Mutating a nanobody against ClpS

ClpS is a bacterial adapter protein that delivers substrates to the ATP-dependent Clp protease. The site considered here spans strands, loops and parts of helices, mixing hydrophobic side chains with polar and charged ones.

The target sequence: MSDDIPSEDGESGLTVQEARPKLRHPPRFKVLLLNDDYTPMDFVVEVLEGFFGMNREKATQVMLQVHTRGVGVCGVYTKDIAETKVAQVNDYARTNQHPLMCTMEEA

The starting nanobody: QLQLVESGGGLVQAGGSMRLSCAASRNIEKLIMGWHRQAPGKQRELVAKIYGDDTFYADSVKGRFTISRDNTKNTVYLQMNSLKVEDTAVYYCAAWDYRRNERYWGQGTQVTVSS

Modelled complex:
């Protein structure tokens, strides 16, 4: 008749909420450039343009953040992509004899 | 506040080897660690630095010097092989906490390479 539970214990109308496994998005990682006193500013701009797809104006803004704040965020990616970006940038910097370091941390 | 204390410097013959150590007063895992040197009358120069698995070496020392770290001992090392008279300098340990934009320096240790 009614699907309302007769309230022998005084509660009705509430269904037990099913516990579903909560799908989690993969963690995201910020890719960071770290300032040093030796890497030329225009090399940093080149890296931001070439590996992170920034136009000159945005790359310059991020380079200035790296220079003045010590660190700049280049982008946010899944773990595998962030690791690839970090490896590529560090390899490029070393090939060009610059101490620039790129790293990642969970966002 | 982070304290850095270098040790292991001294006199060594050209062609010899020497290992420098830098003991830090706190955990160094999330710090950029490095060695700089300054010869008399010259500007201080970066020799090597390490962060995570990434290392950098100045061209003048590449292939001869190795930087390493032991996070459990809060210590960074510089292994110097095939030493040359030109490597004579005061060697400084440095740490950089990029999250706080703070840099720390040790007092330096003298390395003298005699011919």
């Amino acid at each position: 008749m009614s699907d309302d539970i007769p309230s022998e214990d005084g509660e009705s109308g509430l269904t037990v909420q099913e516990a579903r496994p909560k799908l989690r998005h993969p963690p995201r990682f910020k890719v960071l450039l770290l300032n040093d006193d030796y890497t030329p500013m225009d090399f940093v701009v080149e890296v931001l343009e070439g590996f992170f797809g920034m136009n000159r104006e945005k790359a310059t803004q991020v380079m200035l953040q790296v220079h003045t704040r010590g660190v700049g965020v280049c982008g946010v990616y899944t773990k595998d992509i962030a690791e690839t970006k970090v490896a590529q940038v560090n390899d490029y910097a070393r090939t060009n004899q610059h101490p620039l370091m790129c790293t990642m941390e969970e966002a | 506040q982070l304290q850095l204390v270098e040790s292991g410097g001294g006199l060594v013959q050209a062609g010899g080897s020497m290992r420098l150590s830098c003991a830090a007063s706190r955990n160094i895992e999330k710090l950029i660690m490095g060695w700089h040197r300054q010869a008399p009358g010259k500007q201080r120069e970066l020799v090597a630095k390490i962060y995570g698995d990434d290392t950098f070496y100045a061209d003048s020392v590449k292939g001869r010097f190795t930087i390493s770290r032991d996070n459990t001992k809060n210590t960074v090392y510089l292994q110097m092989n095939s030493l040359k008279v030109e490597d004579t300098a005061v060697y400084y340990c440095a740490a950089w906490d990029y999250r706080r934009n703070e840099r720390y320096w040790g007092q330096g240790t003298q390395v003298t390479v005699s011919s």

All structures and outcomes here are computed predictions rather than measurements, so real binding may differ. Numbering runs sequentially along each chain, not by an antibody scheme. Mutations are always in the nanobody, and each variant is built on and compared with the best design so far.

Can we make K49R and R99S without losing binding? Result: No, predicted binding drops sharply. In the starting design, Lys49 in CDR2 hydrogen-bonds to the backbone of target Pro99, and Arg99 in CDR3 forms a salt bridge with target Glu105. The variant cannot be placed reliably, so its contacts are unknown.

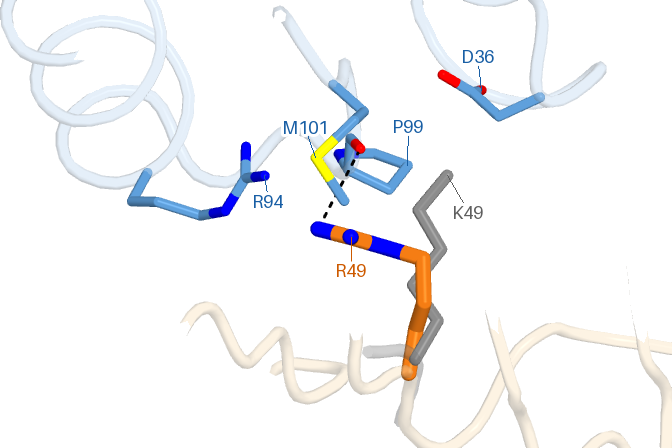
K49R near target Asp36, Pro99 and Met101, with the old side chain gray, the new one orange and target residues blue. Only one of the repeated predictions is pictured each time, with dashes for its possible hydrogen bonds; some don't hold up in repeat predictions, and the text doesn't count them.

Is it true that T55A with F56I weakens binding? Result: Yes, it is predicted to be far weaker. In CDR2, Thr55 bonds through its backbone to target Arg94, while Phe56 rests against target Arg94, His98 and Pro99. No dependable pose emerges. Alanine can make the same backbone bond, so the missing ring is the likelier cause.

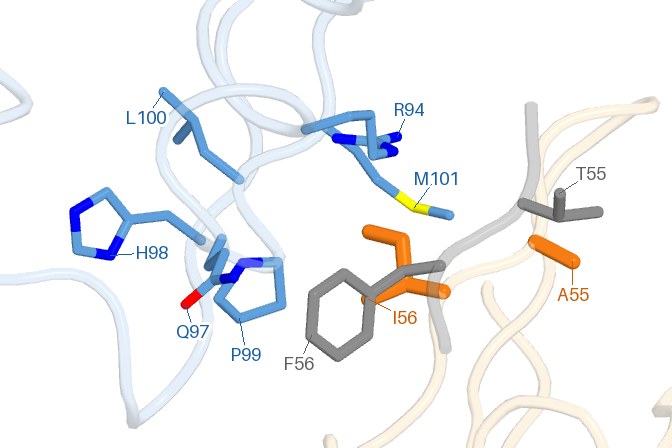
T55A and F56I beside target Arg94, His98 and Pro99.

Are I32V and K49I bad news for binding? Result: No, predicted binding rises, and both are carried forward. In CDR1, Val32 only grazes target Leu34, which isoleucine packed against. Ile49 keeps target Met101 but gives up target Pro99. Elsewhere, Phe56 gains target Gln97 and Tyr98 loses target Leu32. These contacts do not readily explain the gain.

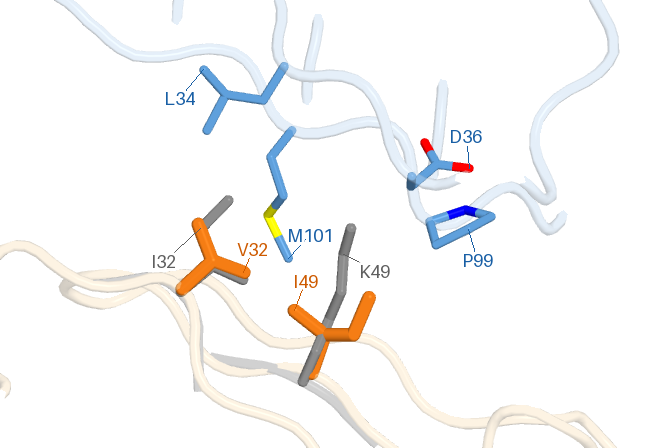
I32V and K49I near target Leu34, Pro99 and Met101.

Is there any benefit from D54S and F56I? Result: None, they are a large predicted liability. Asp54 in CDR2 hydrogen-bonds to target Asn90 and pairs with the positive charge of target Arg94. The variant has no reliable placement, perhaps because it removes both the charge and the ring that meet this arginine.

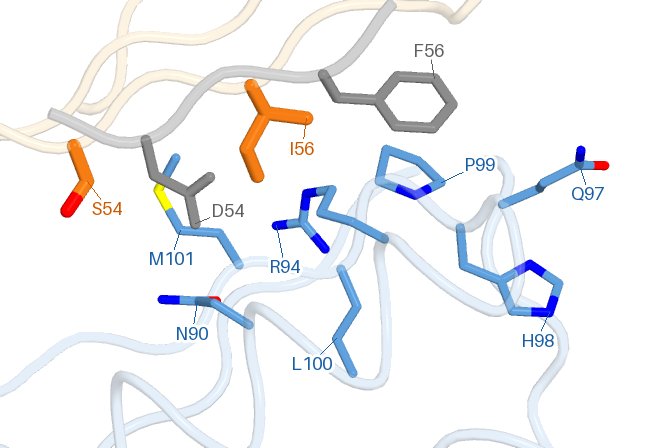
D54S and F56I near target Asn90, Arg94 and Pro99.

Might I49F and Y51F hurt binding? Result: Yes, modelled binding is much weaker. Phe49 adds contact with target Pro99, and Phe51 in CDR2 reaches target Leu34 and Met101 while keeping Thr103. However, the nanobody's Asp54 loses target Asn90 and Met101. Extra bulk may be nudging the loop out of position.

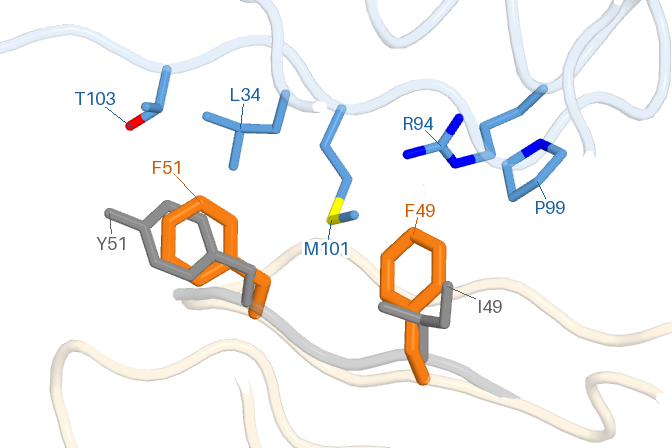
I49F and Y51F among target Leu34, Pro99, Met101 and Thr103.

Can we order T55Q with F56T without worrying about binding? Result: No, binding is expected to fall steeply. With no trustworthy pose, the fate of the backbone bond to target Arg94 is unknown. Small, polar threonine probably cannot cover the target surface from Arg94 to Pro99 as phenylalanine does.

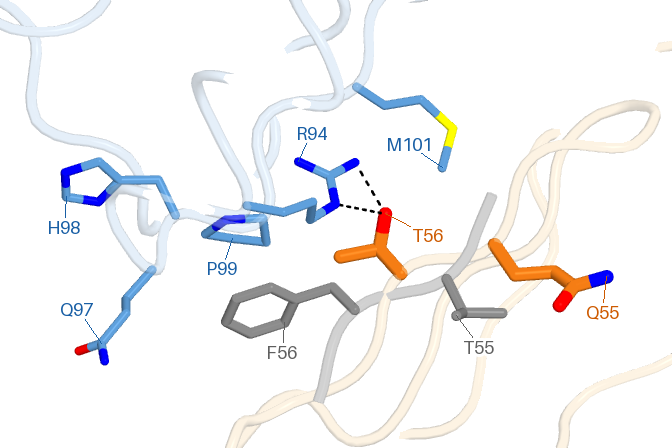
T55Q and F56T beside target Arg94, Gln97, His98 and Pro99.

Does the variant with I49K and G52R bind more poorly? Result: No, it is predicted to bind more strongly, and becomes the best design so far. The restored Lys49 regains its bond to the backbone of target Pro99. In CDR2, where Gly52 had no steady contact, arginine hydrogen-bonds to target Thr103 and the backbone of Met104. The nanobody's Tyr98 also gains a bond to target Glu105. Long hydrogen-bond donors plausibly suit this exposed backbone, though neither mutation can be credited alone.

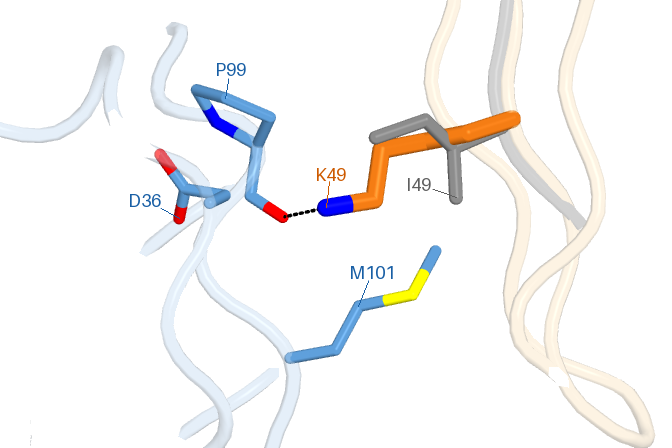
I49K near target Asp36, Pro99 and Met101.

Frankly, are K30R and W96F bad for binding? Result: No, computed binding improves, and both are kept. Position 30 in CDR1 makes no lasting contact either way, and Phe96 in CDR3 lies against target Asn35 and Gly70 as tryptophan did. Tyr98 now packs against target Leu32 and Glu105, and the nanobody's Asn101 against target Gly70. The smaller ring may let CDR3 settle closer, although Arg30 could contribute.

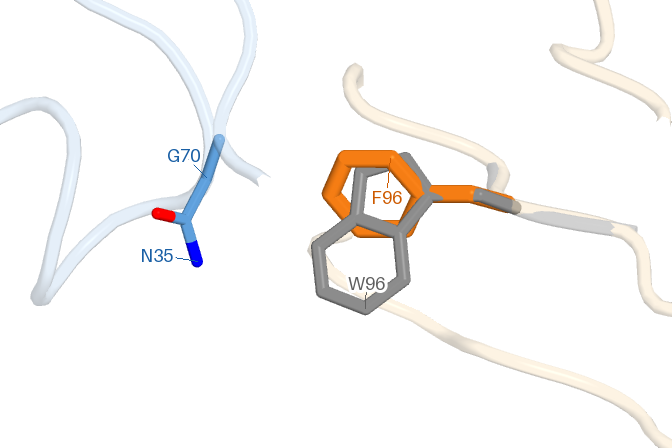
W96F beside target Asn35 and Gly70.

Is anything gained from K49A and R52M? Result: No predicted benefit and no harm, so neither is kept. Lys49, which by now also forms a salt bridge with target Asp36, gives way to an alanine that just brushes target Met101. Met52 loses arginine's bond to target Met104. Those polar contacts may add little net strength, or new packing between Tyr51 and target Met101 may compensate.

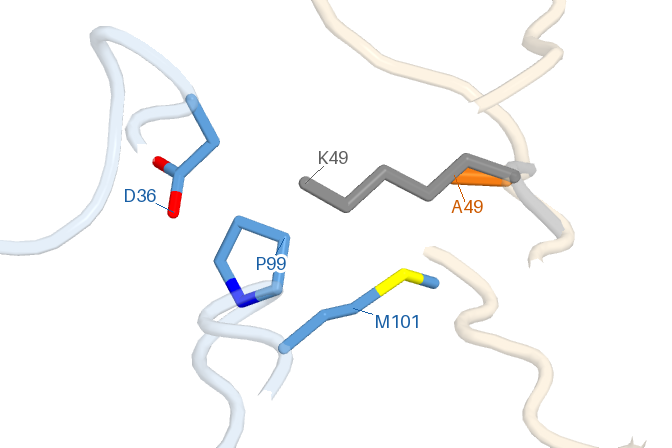
K49A near target Asp36, Pro99 and Met101.

May we ask whether D54T and Y98I are bad news? Result: Yes, predicted binding is far worse. Thr54 keeps target Met101 but loses Asn90 and Arg94. In CDR3, Tyr98 covered target Leu32, Leu34 and Val71 and bonded to Glu105, whereas isoleucine retains only Leu34. A ring with a polar tip seems well matched to this greasy patch with an acidic edge.

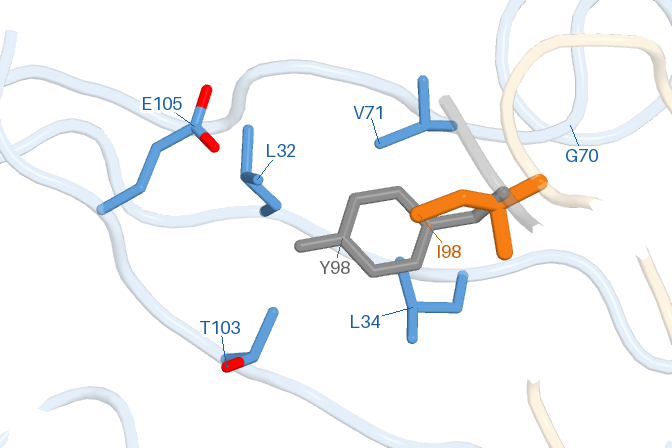
Y98I near target Leu32, Leu34, Val71 and Glu105.

Can D54L and F56L go in safely? Result: No, a large loss of binding is predicted. Leu54 resembles aspartate in shape but cannot make its bonds to target Asn90 and Arg94. Leu56 trades target His98 for Met101. The nanobody's Thr55 also loses its backbone bond and Lys49 its salt bridge, suggesting a wider disturbance of CDR2.

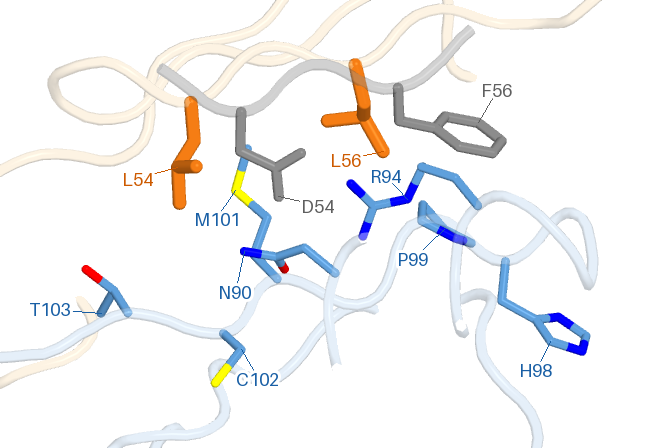
D54L and F56L among target Asn90, Arg94, His98 and Met101.

Is it true that K49F with N101D makes a poorer binder? Result: Yes, much poorer in the prediction. Phe49 packs against target Pro99 and Met101 without lysine's polar bonds. In CDR3, Asp101 keeps target Arg69 but loses Gly70 and the bond to the Thr68 backbone. As in the earlier Phe49 variant, Asp54 lets go of target Asn90, hinting that this ring crowds the interface.

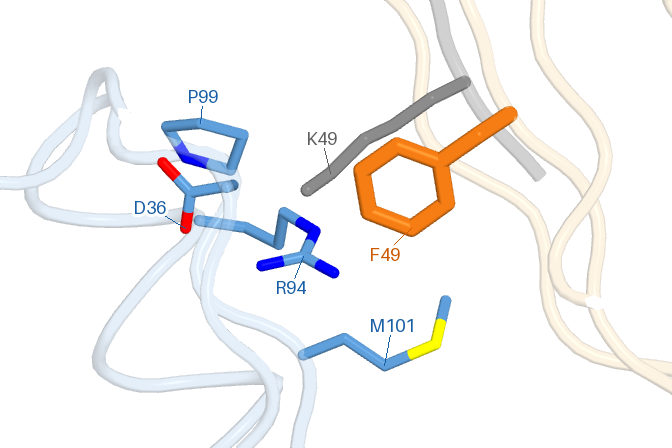
K49F near target Asp36, Pro99 and Met101.

Put plainly, do V32W and Y98R spell trouble? Result: Yes, modelled binding suffers badly. Val32 lightly touched target Leu34 and Met101, while Tyr98 covered the hydrophobic patch. No convincing pose is found. Tryptophan may be too large here, and arginine poorly suited to the patch.

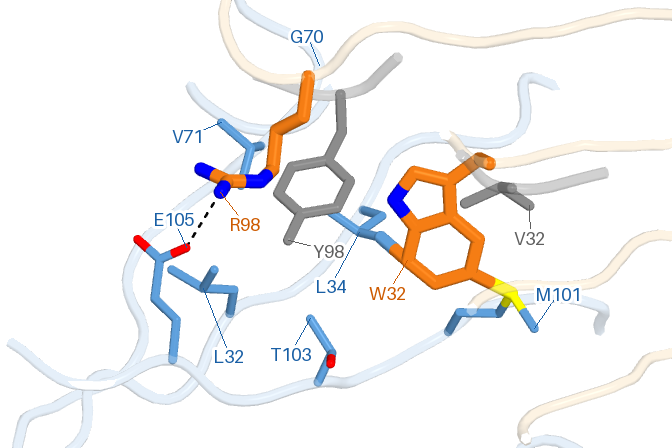
V32W and Y98R near target Leu32, Leu34, Met101 and Glu105.

Do Y51T and Y98F bring any benefit? Result: None, predicted binding falls a long way. The nanobody adopts a different pose. Position 51 leaves target Leu34 and Thr103 and merely skims Glu46, while the nanobody's Phe98 lands on target Glu46, Gly50, Phe51 and Tyr92. The ring at 51, the hydroxyl at 98, or both may help hold the original arrangement.

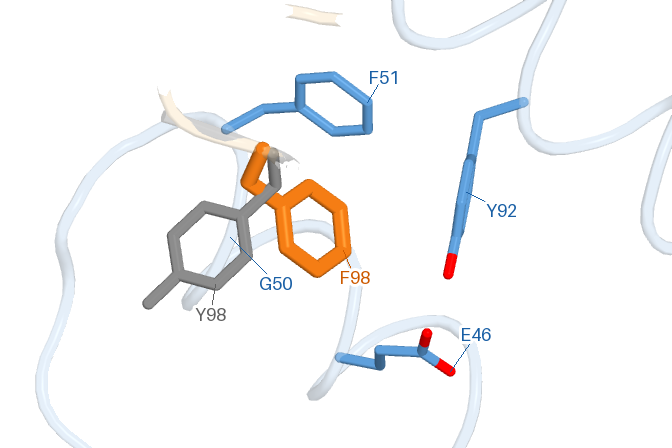
Y98F near target Glu46, Gly50, Phe51 and Tyr92, with the old binder laid onto the new pose.

Would V32I and F56N be unwelcome? Result: Yes, binding is expected to be far weaker. Ile32 packs more fully against target Leu34. Asn56 still meets target Arg94 and Pro99 and adds a bond to the His98 backbone, but the nanobody's Asp54 loses its packing and its salt bridge to target Arg94. The Phe56 ring may help keep that pair aligned.

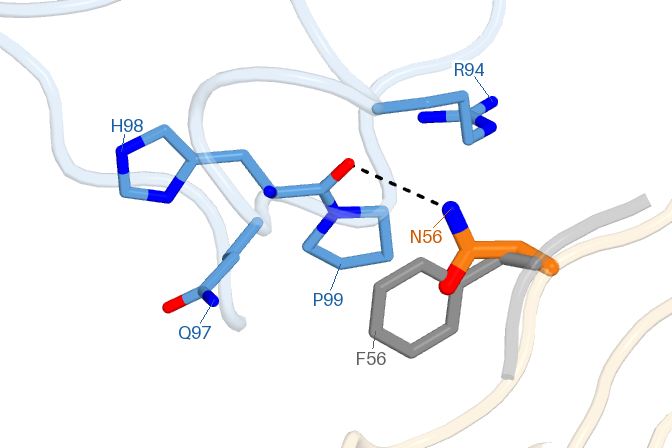
F56N beside target Arg94, His98 and Pro99.

Can we make Y51A and N101D at no cost? Result: No, predicted binding drops. Ala51 gives up tyrosine's packing against target Leu34 and Thr103 and scarcely reaches Met101. The nanobody's Asp101 again keeps only target Arg69. Either loss could account for the decline.

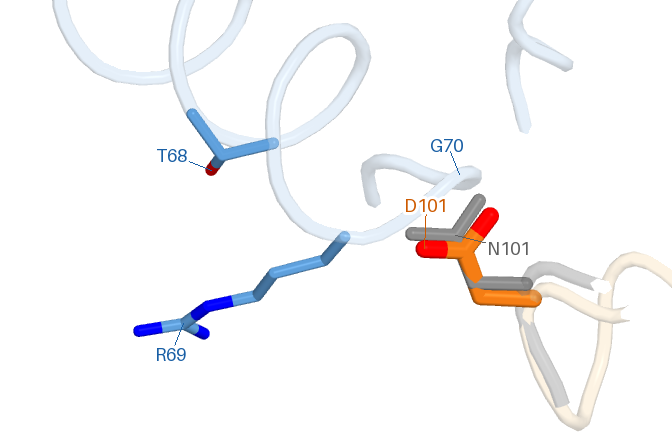
N101D beside target Thr68, Arg69 and Gly70.

Does Y98R with R99S bind worse than the best design so far? Result: Yes, it is predicted to bind far worse. Arg98 takes over the salt bridge to target Glu105 as Ser99 falls out of contact, but it misses target Leu32 and Val71. Lys49 also loses target Asp36. Charge pairing apparently cannot stand in for tyrosine's packing.

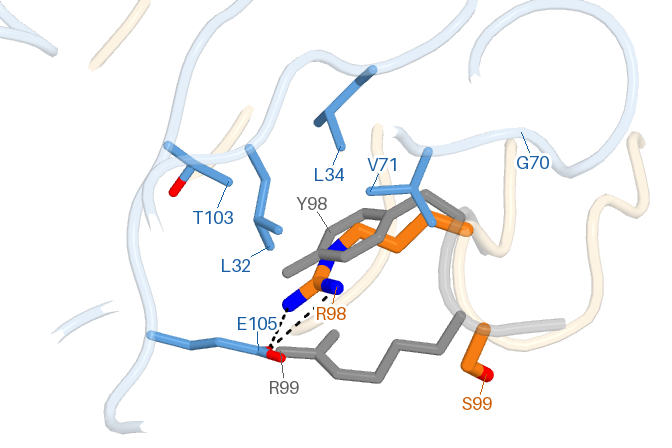
Y98R and R99S near target Leu32, Leu34, Val71 and Glu105.

Honestly, are K49M and T55D bad news? Result: No, predicted binding is about the same, and neither is adopted. Met49 replaces lysine's polar bonds with packing against target Asp36 and stays on Met101. The nanobody's Asp55 preserves the backbone bond to target Arg94, which needs no particular side chain.

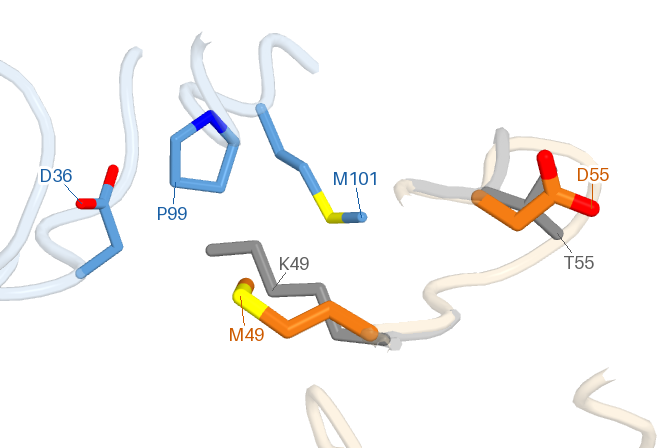
K49M and T55D with target Asp36, Pro99 and Met101.

The best design overall carries K30R, I32V, G52R and W96F, with Lys49 restored, and is predicted to bind far better than the starting nanobody.

Its sequence: QLQLVESGGGLVQAGGSMRLSCAASRNIERLVMGWHRQAPGKQRELVAKIYRDDTFYADSVKGRFTISRDNTKNTVYLQMNSLKVEDTAVYYCAAFDYRRNERYWGQGTQVTVSS

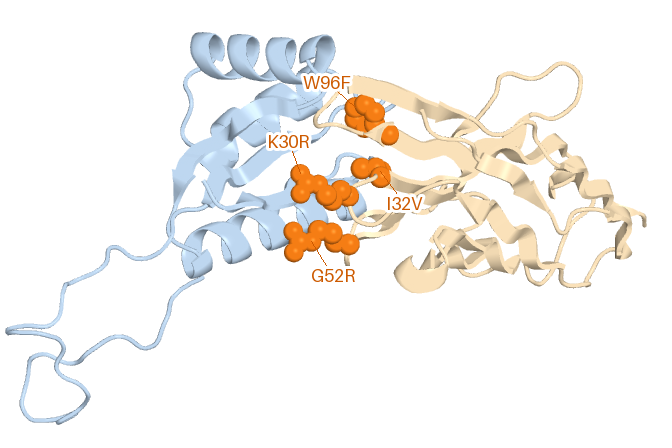
The final complex, with ClpS pale blue, the nanobody pale orange and side chains that differ from the start as orange spheres.

So what does ClpS want from a binder? The predictions favor Phe56 against target Arg94, His98 and Pro99, an aspartate at 54 to meet target Asn90 and Arg94, and a tyrosine at 98 to cover target Leu32, Leu34 and Val71 while bonding to Glu105. Every variant that replaces one of these fares far worse, although always alongside another mutation.

Around that core, they favor keeping Tyr51 over the target's strands, Arg99 by target Glu105, and asparagine at 101 by target Thr68. The smaller Val32 and Phe96 each accompany a gain, as does Arg52, though its bond appears dispensable. Position 49 accepts lysine, isoleucine, alanine or methionine in the combinations tried, and position 55 works through its backbone. The predictions argue against phenylalanine at 49, and more tentatively against arginine there or tryptophan at 32. Above all, they discourage adding hydrophobic contact at the expense of Asp54's polar bonds.